Interface replacements in a nanobody against a DUF86 domain-containing protein

Target, a DUF86 domain-containing protein from the Patescibacteria group, or one domain of it: MLDKSLVEEKFKNIREYLTEIEEILKDDEKDIEKDFRSLRTLERNFQLIVDEIIDINMHLIRELELKTADDFQSTFRVLAESGILPYDFAEKIAPVVGLRNMLIHRYEKVEKRIFINHMREEYGDFTQYMKYVDEYLKTRQNS

Starting nanobody: EVQLVESGGGLVQAGGSLRLSCVASGIILRLYFMAWYRQPPGNERDWVATIYKHYIAYADSVKGRFTVSRDNAKNTLYLQMNSLEPEDTATYYCWDNNKQIWGQGTLVTVSS

A model of the two together, with the target as the first chain:
């Protein structure tokens, strides 16, 4: 059974993390990189958001009895095949799993700048993800 | 099974160029987050370049001389190496960050 309350609770968490990210991103890339508090908060909130999204993906896959995903990144493809996400969007957002893995492995300083630049340009994708999933859930409730 | 196979290595004189290829096979890999590393003889594996979606970063030692590119239709990552120096002599590896796998490597030897 789809647990809409669980999904909505996770959306609330994601929005709180995004609010903090938006505040940090008011600073320039170089200032963020040099300020360990800003960088660690940005990294931690990103990781928390990605983990919440993976949990939502896995919940949907299980409760809708969708095709088993081979890894966390492919869960986005499975949702696209089921019409929950547009294909182009799923391809755009799926690489955040790889970026999360980079943070765990503590890649070199240059790779941290890739992370900061990605966040600056694309953090809005997390809001868009929630909109697609919310639209899907409302459609199933009304049908 | 997912596999990465590098090719294009060989012997080249200083100032020359080579293009390395890394072909991915198995489950479709979008090559979203890939890297090139190199291991000079008797040394540790050093980072060369990373590609994440449209973002690319290079080690300072290769910046301006090496270029990473990707052909998703062929599941192939490229490393164009120009103005090669003897210090670029190494076994070059591609790395898929999402699957946490290495290729077998391709040897580049730059003679003076």
């Amino acid at each position: 059974m789809l647990d809409k309350s669980l999904v909505e609770e996770k959306f609330k968490n994601i929005r709180e993390y995004l609010t903090e990210i938006e505040e940090i991103l008011k600073d320039d890339e170089k200032d963020i990189e040099k300020d360990f508090r800003s960088l660690r908060t940005l990294e931690r909130n990103f990781q928390l958001i990605v983990d919440e999204i993976i949990d939502i993906n896995m919940h949907l896959i299980r409760e809708l009895e969708l095709k088993t995903a081979d890894d966390f990144q492919s869960t986005f493809r499975v949702l696209a095949e089921s019409g929950i996400l547009p294909y182009d969007f799923a391809e755009k957002i799926a690489p955040v799993v790889g970026l999360r893995n980079m943070l765990i492995h503590r890649y070199e300083k240059v790779e941290k700048r890739i992370f900061i630049n990605h966040m600056r340009e694309e953090y809005g994708d997390f809001t868009q993800y929630m909109k697609y999933v919310d639209e899907y859930l409302k459609t199933r409730q009304n049908s | 099974e997912v596999q990465l196979v590098e090719s294009g290595g060989g012997l080249v004189q200083a100032g020359g160029s080579l293009r390395l290829s890394c072909v991915a096979s198995g489950i479709i890999l979008r090559l979203y987050f890939m890297a090139w590393y190199r291991q000079p003889p008797g040394n540790e594996r050093d980072w060369v370049a990373t590609i994440y979606k449209h973002y690319i970063a290079y080690a300072d030692s290769v910046k301006g001389r090496f270029t990473v590119s990707r052909d998703n239709a062929k599941n192939t990552l490229y490393l164009q190496m120009n103005s090669l120096e003897p210090e670029d002599t190494a076994t070059y590896y591609c790395w898929d960050n999402n699957k946490q796998i290495w290729g077998q490597g391709t040897l580049v030897t730059v003679s003076s």

The site was largely helical. Target P95, G98, L99, M102 and I114 formed a nonpolar patch, bordered by polar Q73, N101 and H118 and acidic E91, E111, E121 and E122. Numbering is sequential along each chain. All structures and changes in binding were computed, and none was checked by experiment. Each step began from the incumbent, the best design so far, and replacements were carried forward only where stated.

Step 1 was Y52N+K53H+N97S+Q100T. Binder Y52 lay against target P95, L99, I114 and H118, while K53 paired with target E122, N97 hydrogen-bonded to the target G98 backbone, and Q100 grazed target H105. Due to these replacements, the predicted interaction was undermined. No reliable pose emerged, but asparagine probably covered the nonpolar patch poorly.

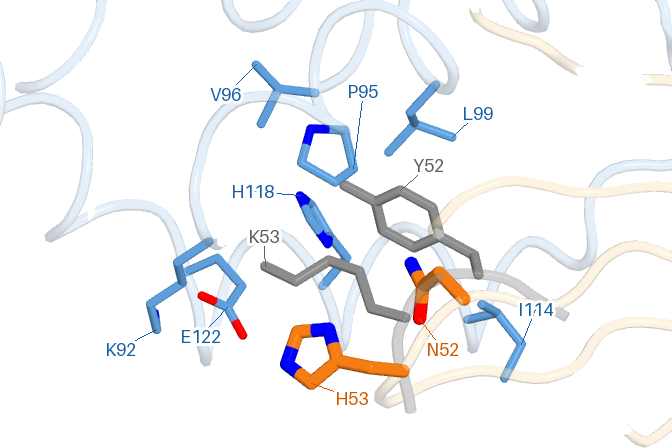
Y52N and K53H near target P95, L99 and E122, with old side chains gray, new ones orange and target residues blue. Dashes in these pictures mark polar contacts in a single prediction; the description keeps to bonds found in a majority of the models.

Step 2, T50L+Y52G, replaced the same tyrosine and binder T50, which hydrogen-bonded to target E111 and touched I114. In silico, affinity declined relative to the incumbent. The new contacts were uncertain; losing either the ring or the threonine hydroxyl could have been responsible.

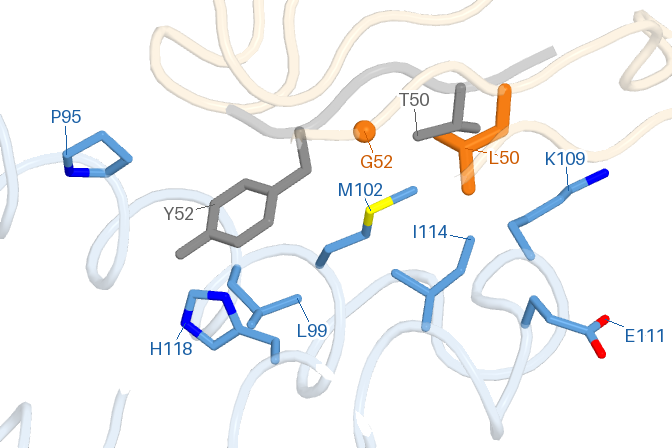
T50L and Y52G near target P95, E111 and I114.

Step 3, Y52R+K53R+Y55E+N97D, revisited three positions and added binder Y55, which rested on target I114, N117 and H118 and hydrogen-bonded to E121 and E122. The complex was predicted to form far less readily. Its geometry was unresolved, although glutamate beside two target carboxylates would plausibly be repelled.

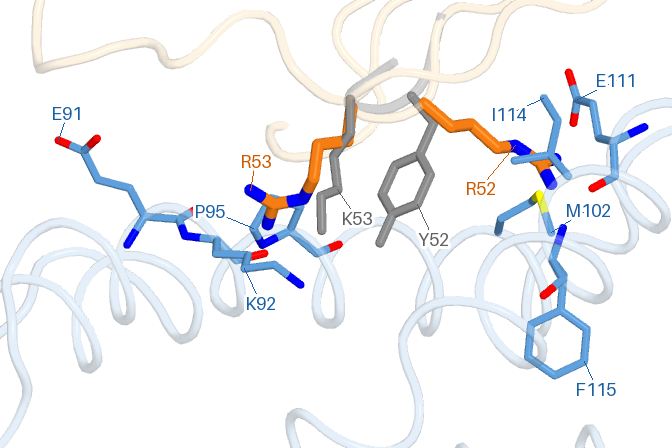
Y52R and K53R, overlaid on the earlier pose, near target K92, P95 and I114.

Step 4 was F33L+Y52G+Y55E+Q100A. It altered both tyrosines, peripheral Q100 and binder F33, which covered target G98, L99 and M102. The variant was expected to bind far worse. It could not be placed reliably, but removing three aromatic rings probably stripped away much of the buried surface.

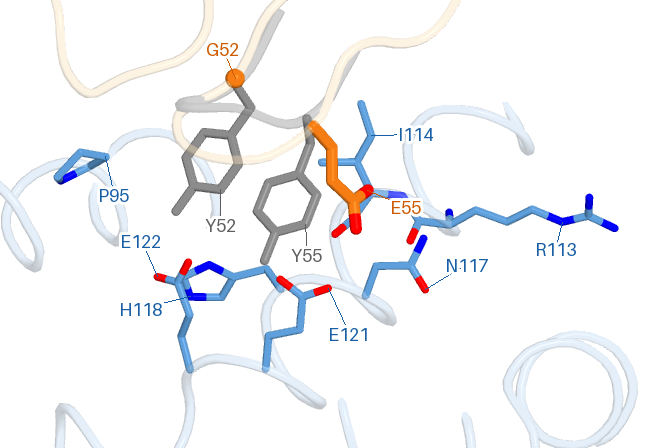
Y52G and Y55E, overlaid on the earlier pose, near target P95, H118 and E121.

Step 5 made Y55R alone, replacing the hydrogen-bond partner of target E121 and E122. Following this replacement, predicted binding was reduced. No dependable structure showed why, but a complementary charge evidently did not make up for the tyrosine in this background.

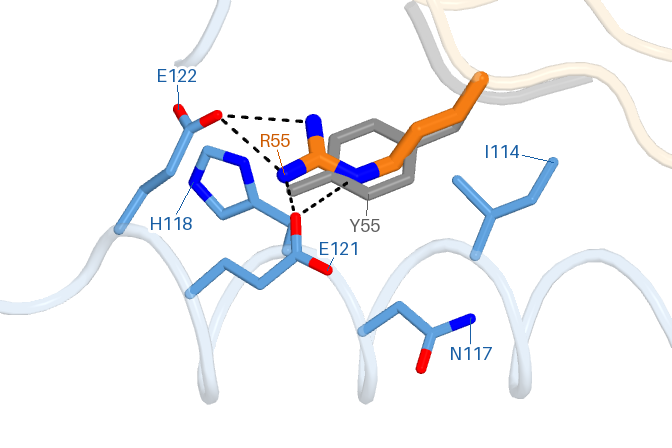
Y55R near target H118, E121 and E122.

Step 6 was F33G+T50I+K53L+N98D. The old residues met target M102, E111, E122 and Q73, respectively, among others. Due to this set, the modelled interaction was weakened. The pose was uncertain; a cavity at binder position 33 and lost polar pairings were plausible costs.

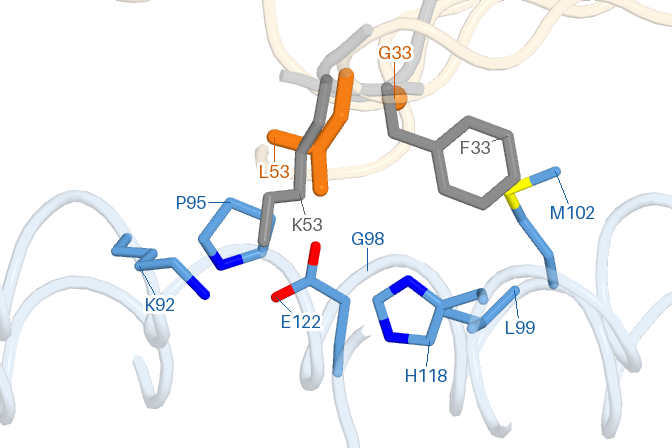
F33G and K53L near target L99, M102 and E122.

Step 7, Y32S+Y52W, replaced two tyrosines that both touched target P95. In silico, affinity improved, and the variant became the incumbent. Binder W52 kept the tyrosine's packing partners and hydrogen-bonded to the target P95 backbone instead of H118. Binder S32 only brushed target Q73, to which the binder L31 backbone gained a hydrogen bond. The larger indole probably suited the patch, although neither replacement was tested alone.

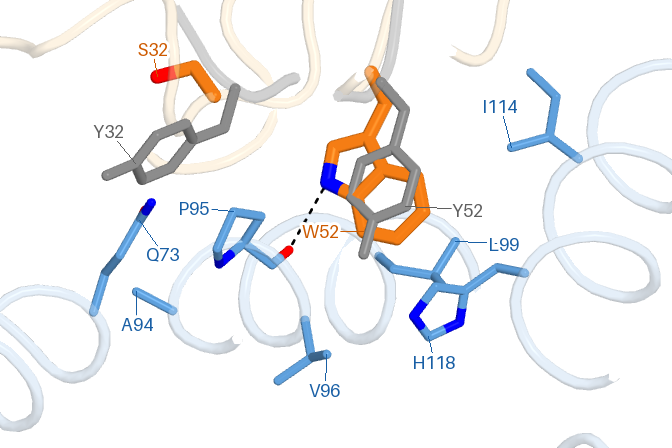
Y32S and Y52W near target Q73, P95, L99 and H118.

Step 8 made L31I at a leucine that lay on target P95 and bonded through its backbone to Q73. The complex was predicted to form less readily. No trustworthy pose was obtained, but branching nearer the backbone may have disturbed that arrangement.

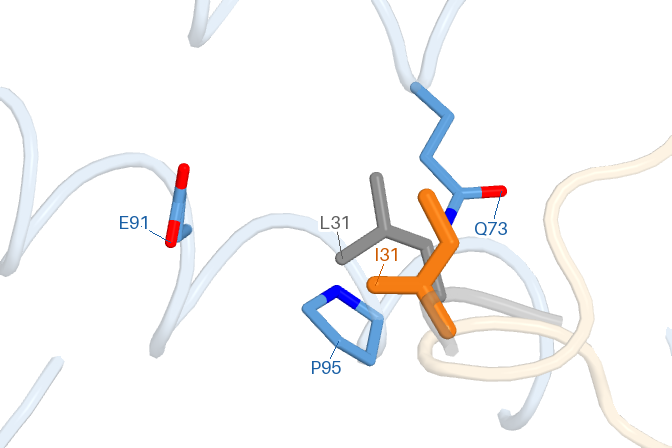
L31I near target Q73, E91 and P95.

Step 9, L31Y+S32P+A57P+Y58L, changed the two binder residues beside target Q73, along with A57, which contacted target V110 and I114, and Y58, which skimmed target V110. The variant was expected to bind worse. Its contacts were unresolved; the prolines may have distorted CDR1 and CDR2.

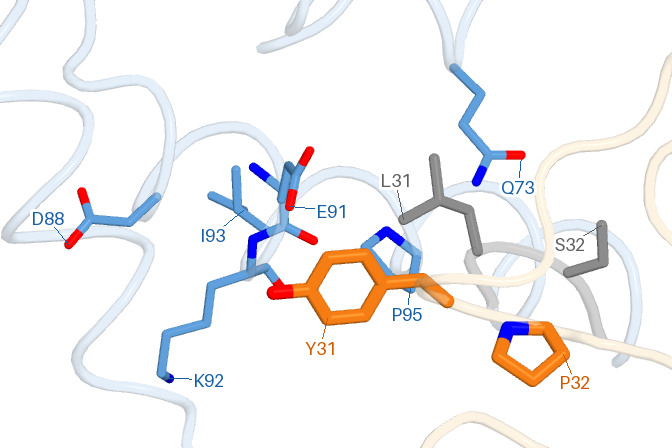
L31Y and S32P, overlaid on the earlier pose, near target Q73, E91 and P95.

Step 10, Y55P, replaced the ring lying along target I114, N117 and H118. Following it, predicted binding was greatly reduced. There was no reliable model, but proline lacks both the reach and the hydrogen-bond donor of tyrosine, and may also have strained the loop.

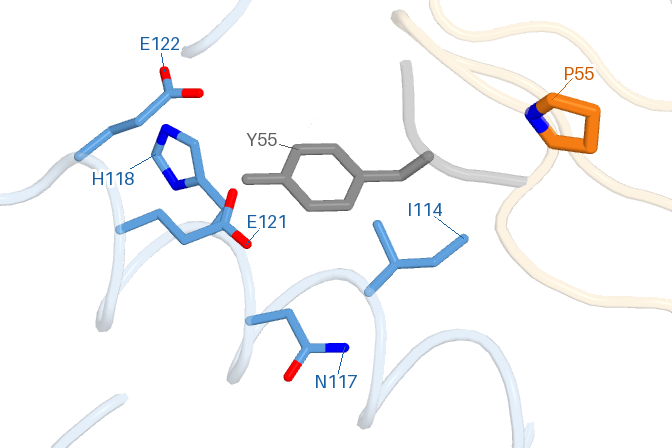
Y55P, overlaid on the earlier pose, near target N117, H118 and E121.

Step 11 made F33W, where phenylalanine now touched target G98, L99, M102 and E111. Due to this replacement, the predicted interaction was reinforced, and W33 was carried forward. It kept those contacts and reached target I114, suggesting fuller coverage of the patch. Binder Y55 gained a hydrogen bond to the target H118 backbone but lost packing against E121, and binder K53 lost its salt bridge to target E122.

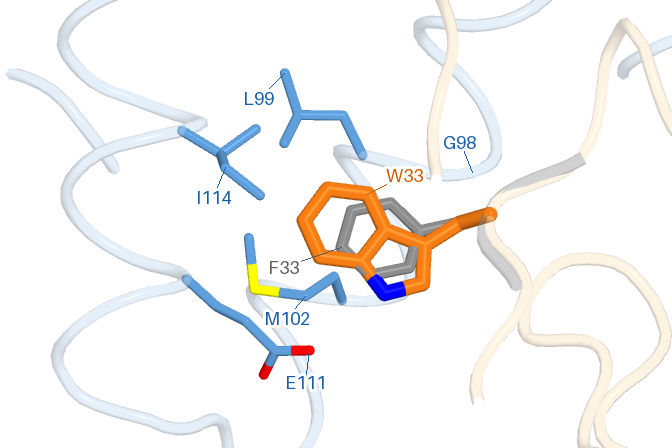
F33W near target L99, M102, E111 and I114.

Step 12 was K53R+Y55F. The lysine lay against target P95 and H118, and the tyrosine hydrogen-bonded to target E121 and the H118 backbone. The complex was predicted to form far less readily. Without a dependable pose, the missing hydroxyl was a likely cause, though the bulkier arginine could have contributed.

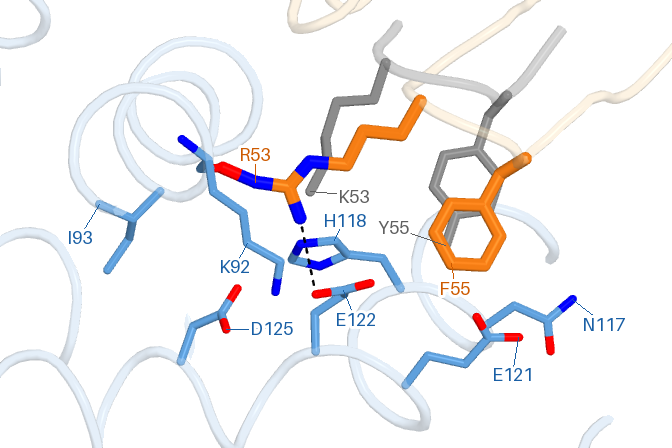
K53R and Y55F near target K92, H118 and E121.

Step 13 was S32H+W33F+Y55R. The serine grazed target Q73, the tryptophan covered the nonpolar patch, and the tyrosine bonded to target E121. The variant was expected to bind far worse. It could not be positioned with confidence, but the result agreed with steps 5 and 11, which had favored Y55 and W33.

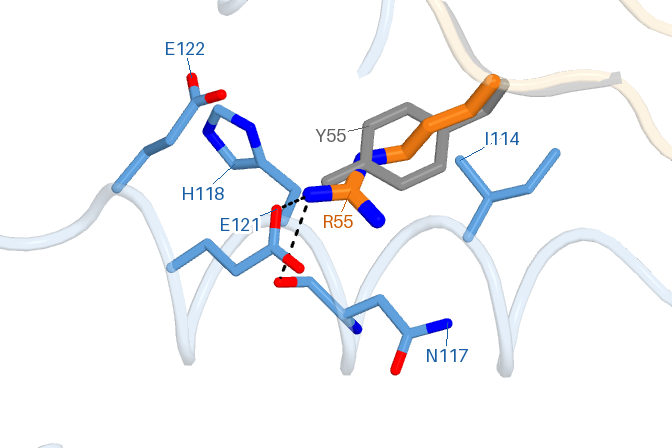
Y55R near target I114, H118 and E121.

Step 14 made N98D at a CDR3 residue in faint contact with target Q73, V97 and N101. Following it, predicted binding was essentially unaltered, and the incumbent stayed. Binder D98 hydrogen-bonded to target Q73, and binder K53 regained its salt bridge. These gains may have been offset as binder W33, Y55 and N97 lost interactions with target G98, H118 and N101, respectively.

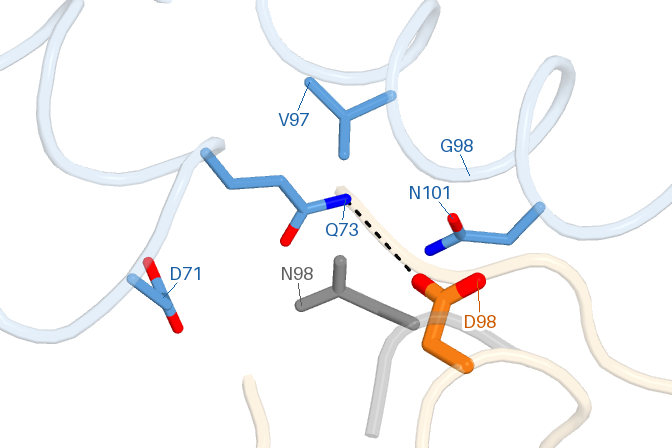
N98D near target Q73, V97 and N101.

Step 15, S32H+Y55R+N98D, replaced two residues loosely touching target Q73 and the tyrosine bonded to target E121. Due to this combination, the modelled interaction was reinforced, giving a new incumbent. Binder H32 settled against target Q73, and binder R55 kept the tyrosine's packing while forming a salt bridge with target E121. Binder D98 hydrogen-bonded to target Q73, N101 and the G98 backbone. Since Y55R alone had been unfavorable and N98D neutral, the benefit apparently depended on context. This variant differed from that of step 13 only in having W33 and D98.

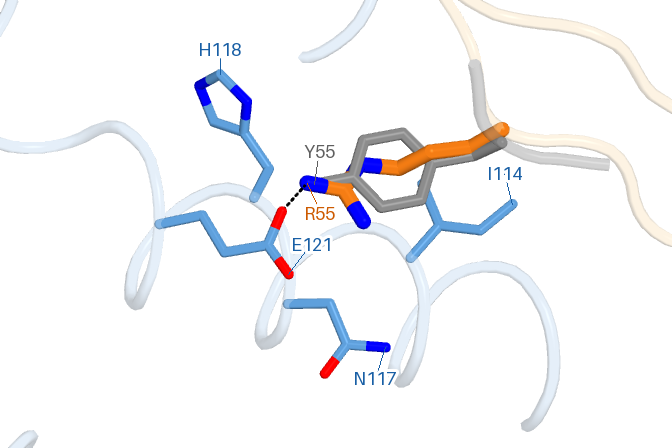
Y55R near target I114, N117, H118 and E121.

Step 16 was I28R+W33F+T50S+I56T. Binder I28 and T50 lightly touched target R77 and I114, respectively, W33 covered the patch, and I56 had no steady contact. In silico, affinity improved over the incumbent, and all four replacements were kept. Binder R28 formed a salt bridge with target E91 despite lying near the like-charged R77. Binder S50 hydrogen-bonded to target E111, F33 retained all the tryptophan's partners, and T56 brushed target I114. The new polar bonds may have outweighed the smaller ring and a lost salt bridge between binder K99 and target D71, but no replacement was isolated.

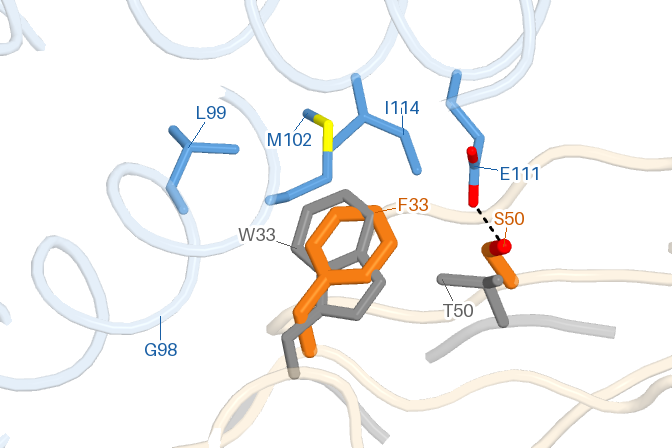
W33F and T50S near target M102, E111 and I114.

The step 16 design was the best overall, with predicted binding far better than at the start: EVQLVESGGGLVQAGGSLRLSCVASGIRLRLHFMAWYRQPPGNERDWVASIWKHRTAYADSVKGRFTVSRDNAKNTLYLQMNSLEPEDTATYYCWDNDKQIWGQGTLVTVSS

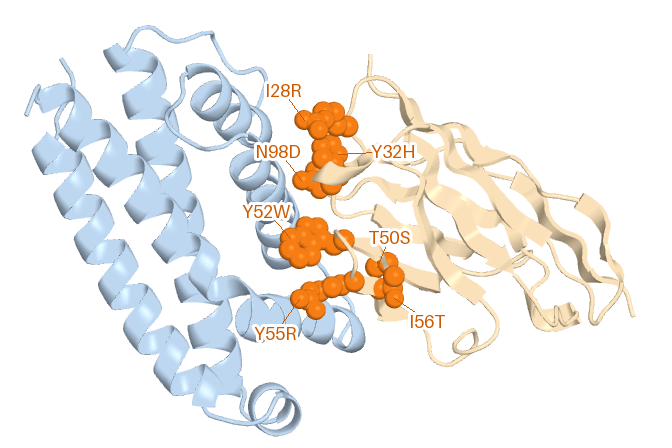
The final complex, with the target pale blue, the binder pale orange and side chains that differ from the start as orange spheres.

Overall, the predictions favored aromatic side chains at binder positions 33 and 52, covering the target's nonpolar patch. Tryptophan was retained at 52; at 33 it beat phenylalanine in a direct comparison, although the best design carried phenylalanine. Position 55 favored a long side chain able both to lie along target I114, N117 and H118 and to bond to E121: tyrosine, or arginine when accompanied by H32 and D98. Around this core, the best model placed binder R28 and R30 against target E91, binder L31 and K53 against target P95, binder W47 and S50 against target E111, and binder D98 between target Q73 and N101. The predictions disfavored isoleucine at 31 and proline at 55, as well as combinations that removed the ring at 33 or 52, replaced K53, or put glutamate or phenylalanine at 55.